# Substitutions in a minibinder against a Xanthomonas acyltransferase

The target is a toxin-activating lysine-acyltransferase from Xanthomonas. The site spans helices, strands and loops, with hydrophobic side chains alongside several arginines.

Target sequence: MELPRLDALHRELGYAAFLNARISERATYPIGSLRAWVEPAILMRQARFVFDEAGQVIGYYTWAYLAHDIAERYIKKDILVLELAEWCEGNSLWIIDFVALSGAVMKVVRAFLSDMNGCADFNFLSRSRNGTVQRSMRVQGRRVTEVLNAY

Starting minibinder, 86 residues: MEELVKKSKNHSLFLDYEKNKAVVETSKKVEDNPELILANLYFFQQGGIDVDITNEDGKTIIKIDAPEKYMDDVEELAEEMIKLFE

Co-folded model of the target and the binder:
Amino acid sequence: MELPRLDALHRELGYAAFLNARISERATYPIGSLRAWVEPAILMRQARFVFDEAGQVIGYYTWAYLAHDIAERYIKKDILVLELAEWCEGNSLWIIDFVALSGAVMKVVRAFLSDMNGCADFNFLSRSRNGTVQRSMRVQGRRVTEVLNAY
Amino acid sequence: MEELVKKSKNHSLFLDYEKNKAVVETSKKVEDNPELILANLYFFQQGGIDVDITNEDGKTIIKIDAPEKYMDDVEELAEEMIKLFE
């Protein structure tokens, strides 16, 4: 890895650690969750960190381009961790993680909407309080459809 | 639903900080809602915030149930949803 990219990796992992430590549900995650779910996204340049006007990091989101079979396993929780190559293996855009500090949610939402301007086709999961997938959703243009209803 | 917080011609927002619930009622038809999509993405990773959308007698009812620490964010998200419906 080139030295400037290694510096960016360490800096962005620092941002993720800072943010996750301040969100009580995420502060109890094993530190290995950053290596498993954030580091690959940073390495693939599929992570976006959001800052306020003072330059303070306030949130981030990550995405993957999943092959169909990997997306199905992801929805069903058959996959505990994506392999690095799986983050960009297919043509289906999935928002994997979306994180914001309390009080900064709308700033991160607006950054995401601005970044998605002109992007018409992506997917995401919604989860209940216990982490169970409630819905698999697809956005095409301005339409939202539910992809899978039951698990 | 304990307290009306905002009302306009087409929209009402009710907040109950003691029960950590919000209700948005709108007489506008919701065809396309990128803010609701992103509220679900947000809640995917935060945990503990549930959003339910129903349609009753030409009104869309959005019910939000959230941990106390996120109620200010829920209020702000609800206000932005109302703006998108206008």
């Amino acid at each position: 890895m080139e030295l400037p990219r290694l510096d960016a990796l360490h800096r962005e992992l620092g941002y993720a650690a800072f943010l996750n430590a301040r969100i009580s549900e995420r502060a109890t995650y094993p530190i290995g969750s950053l290596r498993a779910w954030v580091e690959p996204a940073i390495l693939m340049r599929q992570a976006r960190f959001v800052f306020d006007e003072a330059g303070q990091v306030i949130g981030y989101y990550t995405w993957a381009y999943l092959a169909h079979d990997i997306a199905e396993r992801y929805i069903k929780k058959d996959i505990l961790v994506l392999e690095l190559a799986e983050w960009c293996e297919g043509n289906s855009l999935w928002i994997i993680d979306f994180v914001a500090l309390s009080g900064a949610v709308m700033k991160v939402v607006r950054a995401f909407l601005s970044d998605m301007n002109g992007c018409a086709d992506f997917n995401f999961l919604s989860r209940s309080r216990n982490g169970t997938v409630q819905r698999s959703m697809r956005v095409q243009g301005r339409r939202v459809t539910e992809v899978l209803n039951a698990y | 639903m304990e307290e009306l917080v905002k009302k306009s011609k087409n929209h009402s927002l009710f907040l109950d900080y003691e029960k950590n619930k919000a209700v948005v009622e709108t007489s506008k038809k919701v065809e396309d809602n990128p803010e609701l999509i992103l509220a679900n993405l947000y809640f995917f990773q935060q945990g503990g915030i549930d959003v339910d959308i129903t349609n009753e007698d030409g009104k869309t009812i959005i019910k939000i149930d959230a941990p106390e620490k996120y109620m200010d964010d829920v209020e702000e998200l609800a206000e932005e949803m109302i703006k998108l419906f206008e």

Every structure and outcome here is computed, not measured in an experiment. Substituted residues belong to the binder, and the residues they contact belong to the target. The starting design is the first lead.

## Gln32, Met37, Glu44 and Leu45

What comes of glutamine in place of Asp32, methionine in place of Ile37, glutamate in place of Phe44 and leucine in place of Gln45? The originals touch Arg142, Phe124, Ser126 and Phe98, respectively.

The predicted effect is negative, with no reliable pose. Losing helix packing may contribute, but no single substitution can be blamed.

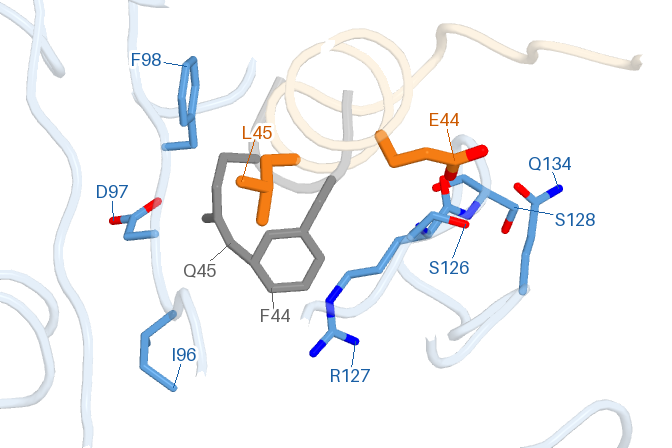
Leu45 and Glu44, overlaid on the earlier pose near Phe98 and Ser126, with old side chains gray, new ones orange and target residues blue. The close-ups each come from a single predicted structure, whose polar contacts are dashed; a bond that most other predictions lack is treated as absent in the text.

## Tyr49 and Glu70

How about tyrosine in place of Ile49, which grazes Arg129, and glutamate in place of Tyr70, which rests on Ser102?

The pair has a negative predicted effect. Placement is uncertain, so contacts cannot explain why.

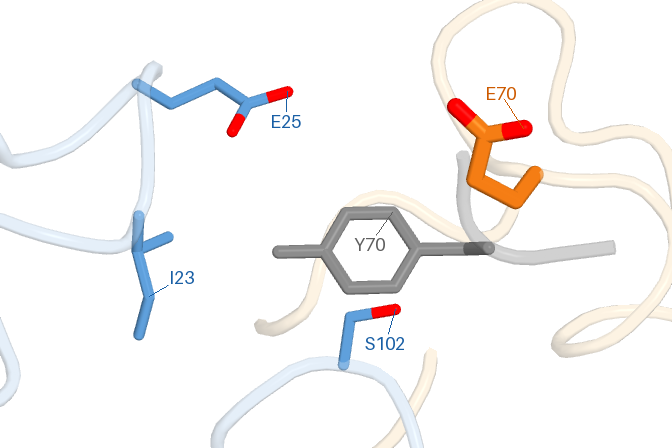
Glu70, overlaid on the earlier pose near the target's Glu25 and Ser102.

## Gly50 and Ile73

Asp50 forms a salt bridge with Arg129, and Asp73 hydrogen-bonds to the Gly103 backbone. What does glycine in place of Asp50 do, with isoleucine in place of Asp73?

The effect is predicted to be negative, and no dependable pose emerges. Neither replacement can supply those polar interactions, a possible cause.

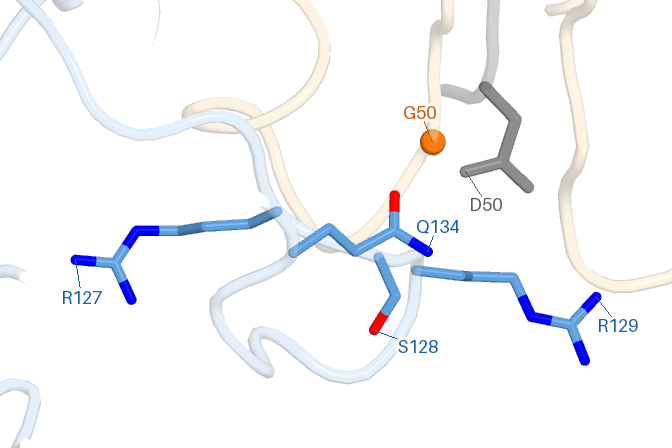
Glycine in place of Asp50, near Arg129.

## Asp35, Tyr41, Gln44 and Val46

What follows from aspartate in place of Glu35, tyrosine in place of Leu41, glutamine in place of Phe44 and valine in place of Gln46? These first-helix residues respectively graze Leu113, contact Phe112, touch Ser126 and bond to the Ala100 backbone.

The predicted effect is neutral, so the current lead stays. In a shifted pose, Asp35 pairs with Arg142, Tyr41 bonds to Arg135 and Gln44 to Ser126. The binder's Leu38 leaves Val109 and Phe112, perhaps offsetting those gains.

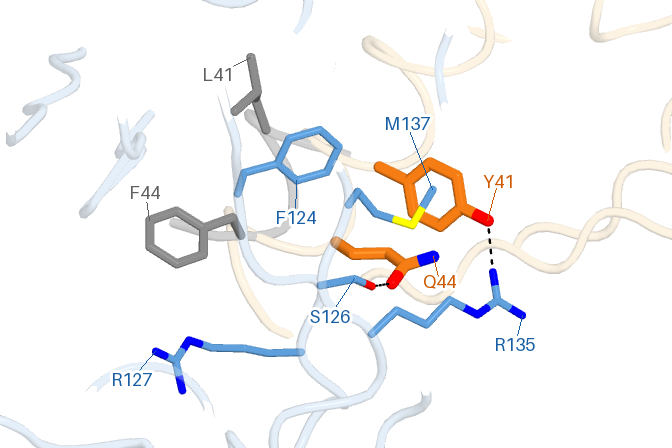
Tyr41 and Gln44 near Ser126 and Arg135, with the old binder overlaid on the new pose.

## Trp43 and Leu50

What about tryptophan in place of Phe43, which has no steady partner, and leucine in place of Asp50, which pairs with Arg129?

Here the predicted effect is negative, without a trustworthy pose. Added bulk or lost charge could be responsible.

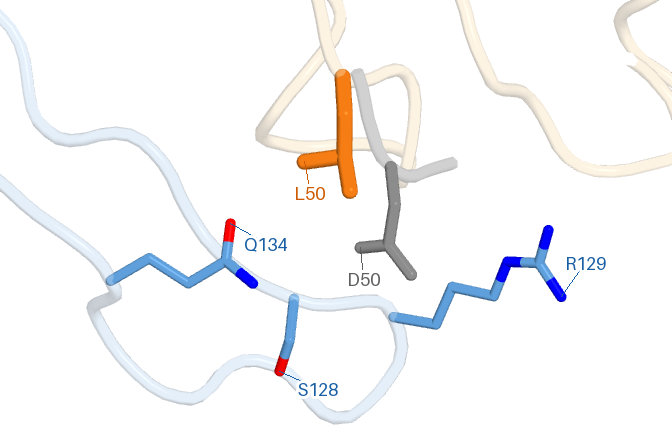
Leucine in place of Asp50, near Arg129 and Gln134.

## Leu42, Glu50 and Phe80

Tyr42 lies against Phe98, Ala100 and Val105, while Asp50 and Glu80 pair with Arg129 and Arg110. How does a variant fare with leucine in place of Tyr42, glutamate in place of Asp50 and phenylalanine in place of Glu80?

Its predicted effect is positive, making it the current lead. Leu42 meets Phe98 and Val109, and Phe80 covers Met106, Arg110 and Leu113. Both salt bridges disappear, suggesting that hydrophobic packing more than repays them.

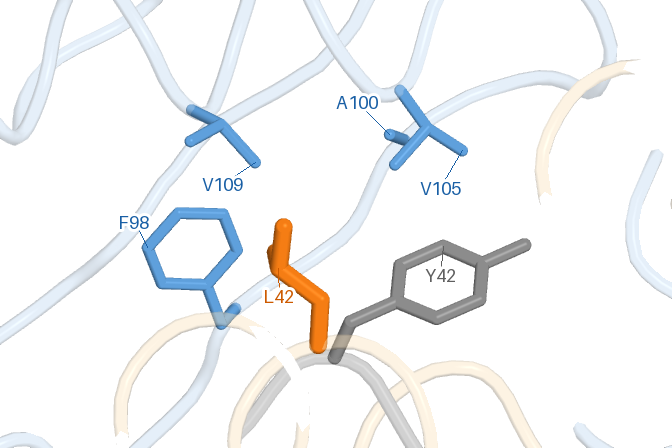
Leucine in place of Tyr42, near Phe98 and Val109.

## Glu38, Ile73, Lys76 and Tyr80

What happens with glutamate in place of Leu38, isoleucine in place of Asp73, lysine in place of Glu76 and tyrosine in place of Phe80? Leu38 contacts Phe112, Leu113 and Phe122, Asp73 bonds to the backbone from Gly103 to Val105, and the others touch Met106.

A strongly negative effect is predicted, with no settled pose. Charge in a hydrophobic patch and lost backbone bonds are both plausible causes.

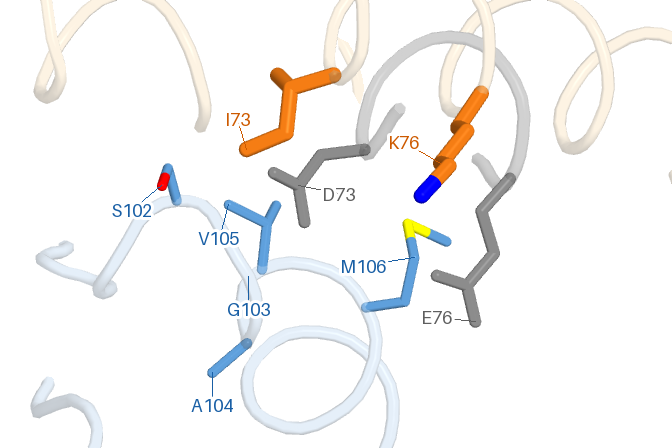
Ile73 and Lys76, near Gly103 and Met106.

## Tyr73 and Ala77

And tyrosine in place of Asp73, the backbone's partner, with alanine in place of Leu77, which touches Met106?

The predicted effect is markedly negative, leaving placement unresolved. A bulky ring probably cannot mimic aspartate's bonds, and alanine offers less packing surface.

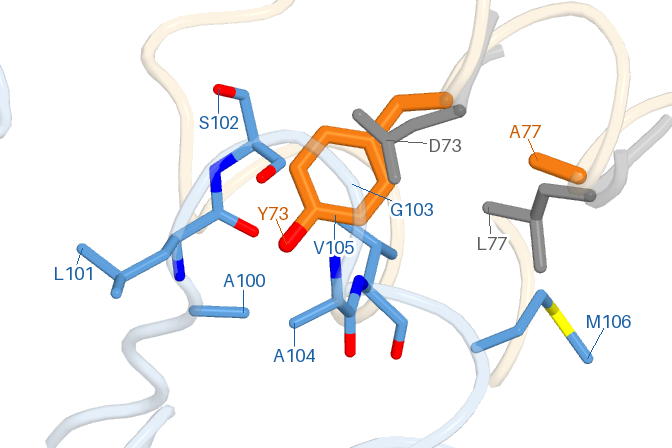
Tyr73 and Ala77, overlaid on the earlier pose near Gly103 and Met106.

## Val38, Trp44, Ser45 and Gln50

What results from valine in place of Leu38, tryptophan in place of Phe44, serine in place of Gln45 and glutamine in place of Glu50? Their respective partners include Phe112, Ser126, Leu125 and Arg129.

The prediction is essentially unchanged, and the current lead stays. Val38 retains Phe112 and Leu113, Trp44 reaches Arg127, Ser45 touches Phe98 and Gln50 only brushes Arg129. These positions seem tolerant, though effects could cancel.

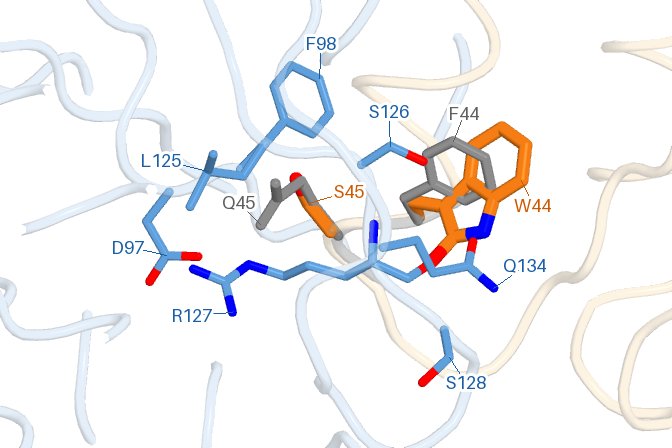
Trp44 and Ser45, near Phe98 and Arg127.

## Trp69 and Val80

Lys69 skims the target's Ser24, while Phe80 covers Met106, Arg110 and Leu113. What of tryptophan in place of Lys69 and valine in place of Phe80?

Their predicted effect is sharply negative, with no credible pose. Valine may be too short for that helical surface, or tryptophan may crowd the target's loops.

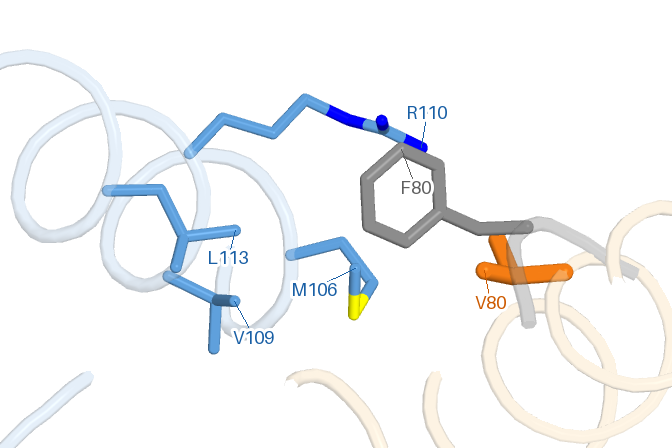
Valine in place of Phe80, near Met106 and Arg110.

## Lys33, Glu73, Gln76 and Trp80

How does the binder take lysine in place of Asn33, glutamate in place of Asp73, glutamine in place of Glu76 and tryptophan in place of Phe80? Asn33 lacks steady contacts, Asp73 holds the Gly103 loop, and the others meet Met106.

The predicted effect is large and negative, and the pose is uncertain. Position 73 stays acidic and 80 aromatic, so size may matter, although neither is isolated.

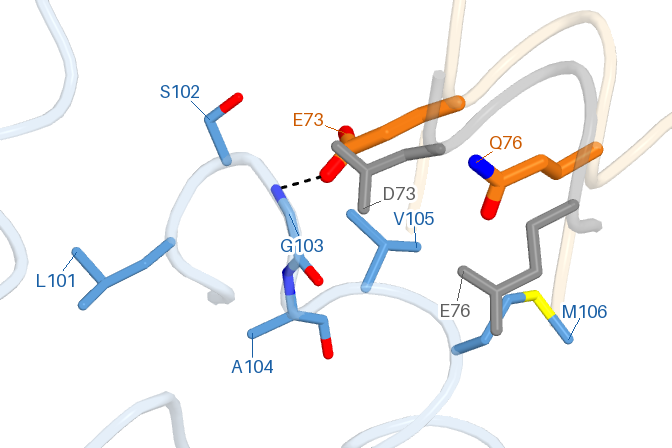
Glu73 and Gln76, near Gly103 and Met106.

## Asp35 and Gln44

What happens with aspartate in place of Glu35, now without a steady partner, and glutamine in place of Phe44, which touches Ser126?

A strongly positive predicted effect makes this the current lead. Asp35 touches Leu113, Gln44 has no stable contact, and a shifted pose brings the binder's Phe43 onto Met106 and its Gln46 onto Val105. That reseating may explain the gain. Both substitutions appear in an earlier neutral variant, so context seems important.

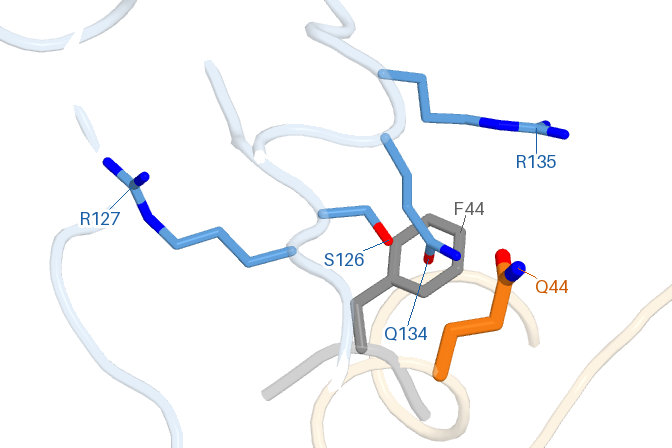
Glutamine in place of Phe44, near Ser126 and Gln134.

## Gln37 and Phe70

Ile37 contacts Val144, and Tyr70 contacts Ser102 and Val105. What does glutamine in place of Ile37 bring, with phenylalanine in place of Tyr70?

The predicted effect is negative. Those contacts persist, but the binder's Lys69 loses its hydrogen bond to the target's Ser24. That loss, or a polar amide beside Val144, may be the cost.

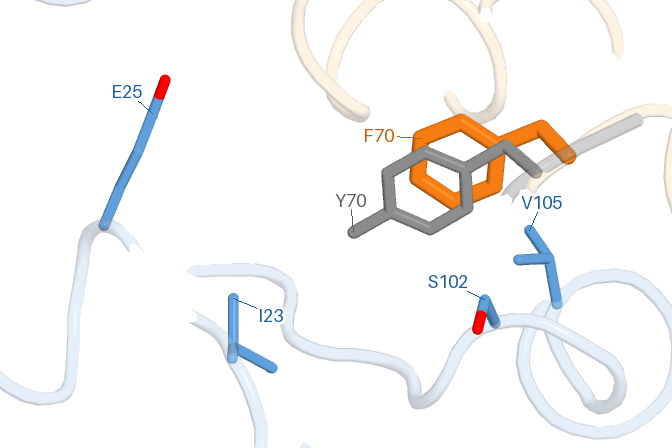
Phenylalanine in place of Tyr70, near Ser102 and Val105.

## Val37, Ile39, Glu45 and Ala69

What about valine in place of Ile37, isoleucine in place of Ala39, glutamate in place of Gln45 and alanine in place of Lys69? Ile37 meets Val144, Ala39 grazes Val109, Gln45 bonds to the Leu125 backbone, and Lys69 engages the target's Ser24 and Glu25.

Together they have a strongly negative predicted effect. Ile39 gains packing, but Glu45 sits near the like-charged Asp97 and Ala69 loses lysine's polar links, probably outweighing it.

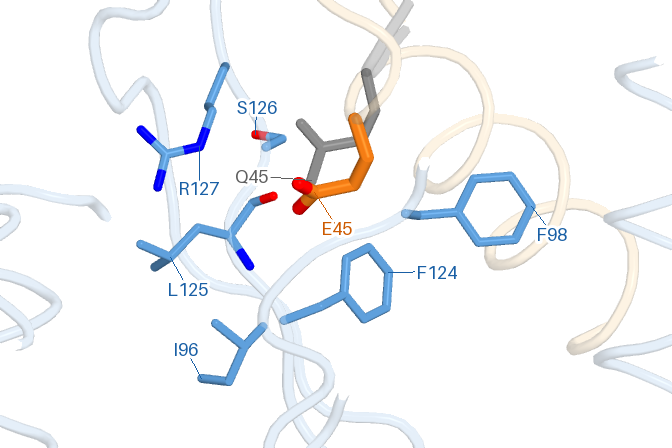
Glutamate in place of Gln45, near Phe98 and Leu125.

## Tyr41 and Gln43

Leu41 touches Phe124 and Met137, while Phe43 covers Val105, Met106 and Val109. What follows from tyrosine in place of Leu41 and glutamine in place of Phe43?

The effect is predicted to be heavily negative. Tyr41 keeps leucine's partners, but Gln43 retains only Val105, pointing to lost hydrophobic cover as the likelier cause.

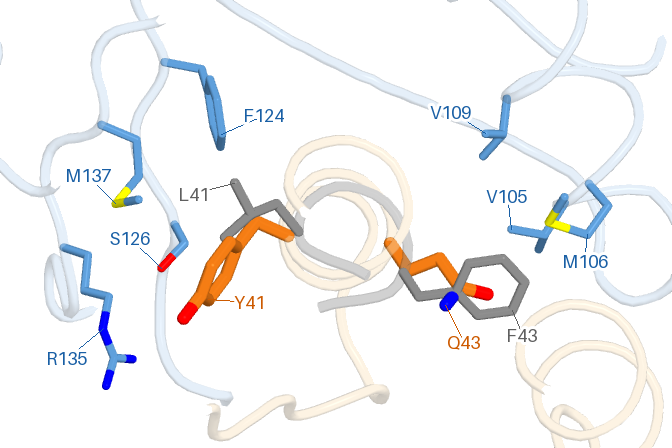
Tyr41 and Gln43, near Phe124 and Val105.

## Val37, Gln43 and Phe77

What comes of valine in place of Ile37, glutamine in place of Phe43 and phenylalanine in place of Leu77? Ile37 rests on Val144, and the other two share Met106.

The predicted effect is strongly negative. The pose shifts, with Val37 and Phe77 still in contact but Gln43 disengaged, again suggesting that the ring at 43 matters.

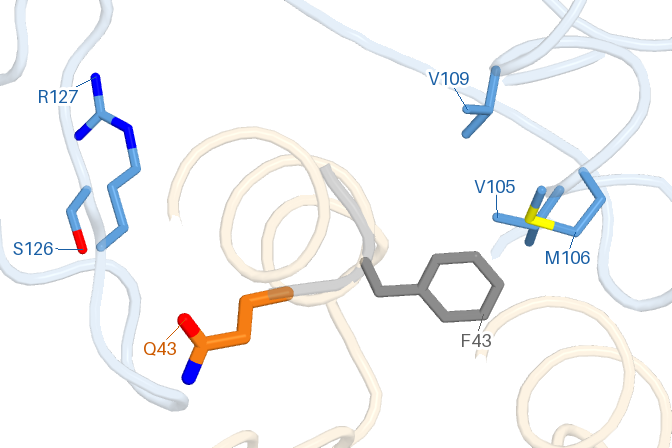
Glutamine in place of Phe43, with Val105, Met106 and Val109.

## Arg34, Tyr41, Val46 and Gly57

How does a variant fare with arginine in place of Pro34, tyrosine in place of Leu41, valine in place of Gln46 and glycine in place of Asp57? The first three touch Arg142, Phe124 and Val105, respectively, and Asp57 has no steady partner.

The predicted effect is positive, and all four carry forward. Arg34 bonds to the backbones of Met116, Cys119 and Gly141, Tyr41 adds Arg135, Val46 adds Phe98, and Gly57 stays unengaged. The binder's Gln44 now bonds to Ser126 and Gln134. Arginine suits exposed carbonyls and may help, but the credit cannot be divided.

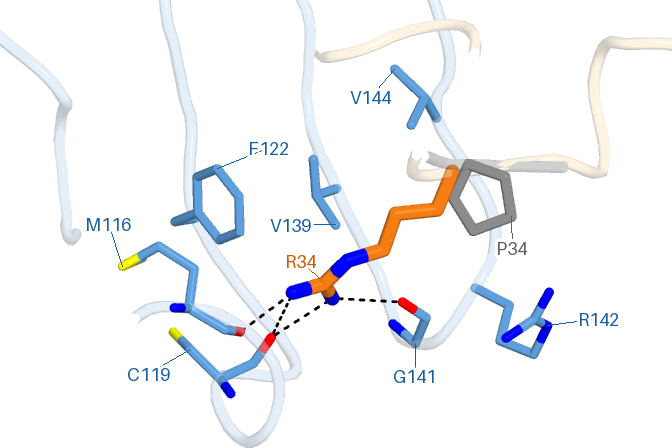
Arginine in place of Pro34, near Met116, Cys119 and Gly141.

## What the target wants

This last variant is the best overall, with far better predicted binding than the start and a confidently modelled interface.

Final sequence: MEELVKKSKNHSLFLDYEKNKAVVETSKKVEDNRDLILANYLFQQVGGIEVDITNEGGKTIIKIDAPEKYMDDVEELAEFMIKLFE

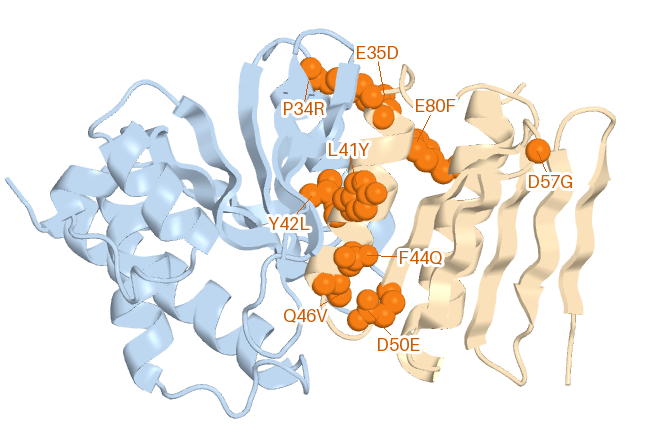
The final complex, with the target pale blue, the binder pale orange and side chains that differ from the start as orange spheres.

The predictions favor hydrophobic binder residues at 42, 43, 46, 77 and 80 against Phe98 and the target helix bearing Val105, Met106 and Val109, with phenylalanine at 43 and 80. The binder's Ile37, Leu38 and Tyr41 extend this packing onto the target's strands.

Around that core, they favor side chains that bond to target backbone: arginine at 34, glutamine at 45 and aspartate at 73. Lysine at 69 complements the target's Ser24 and Glu25, and the binder's Asp35 and Gln44 are favored together in this background.

They disfavor replacing Asp73, putting glutamine at 43, resizing Phe80, and placing acids at 38 or 45, though each warning comes from variants with several substitutions.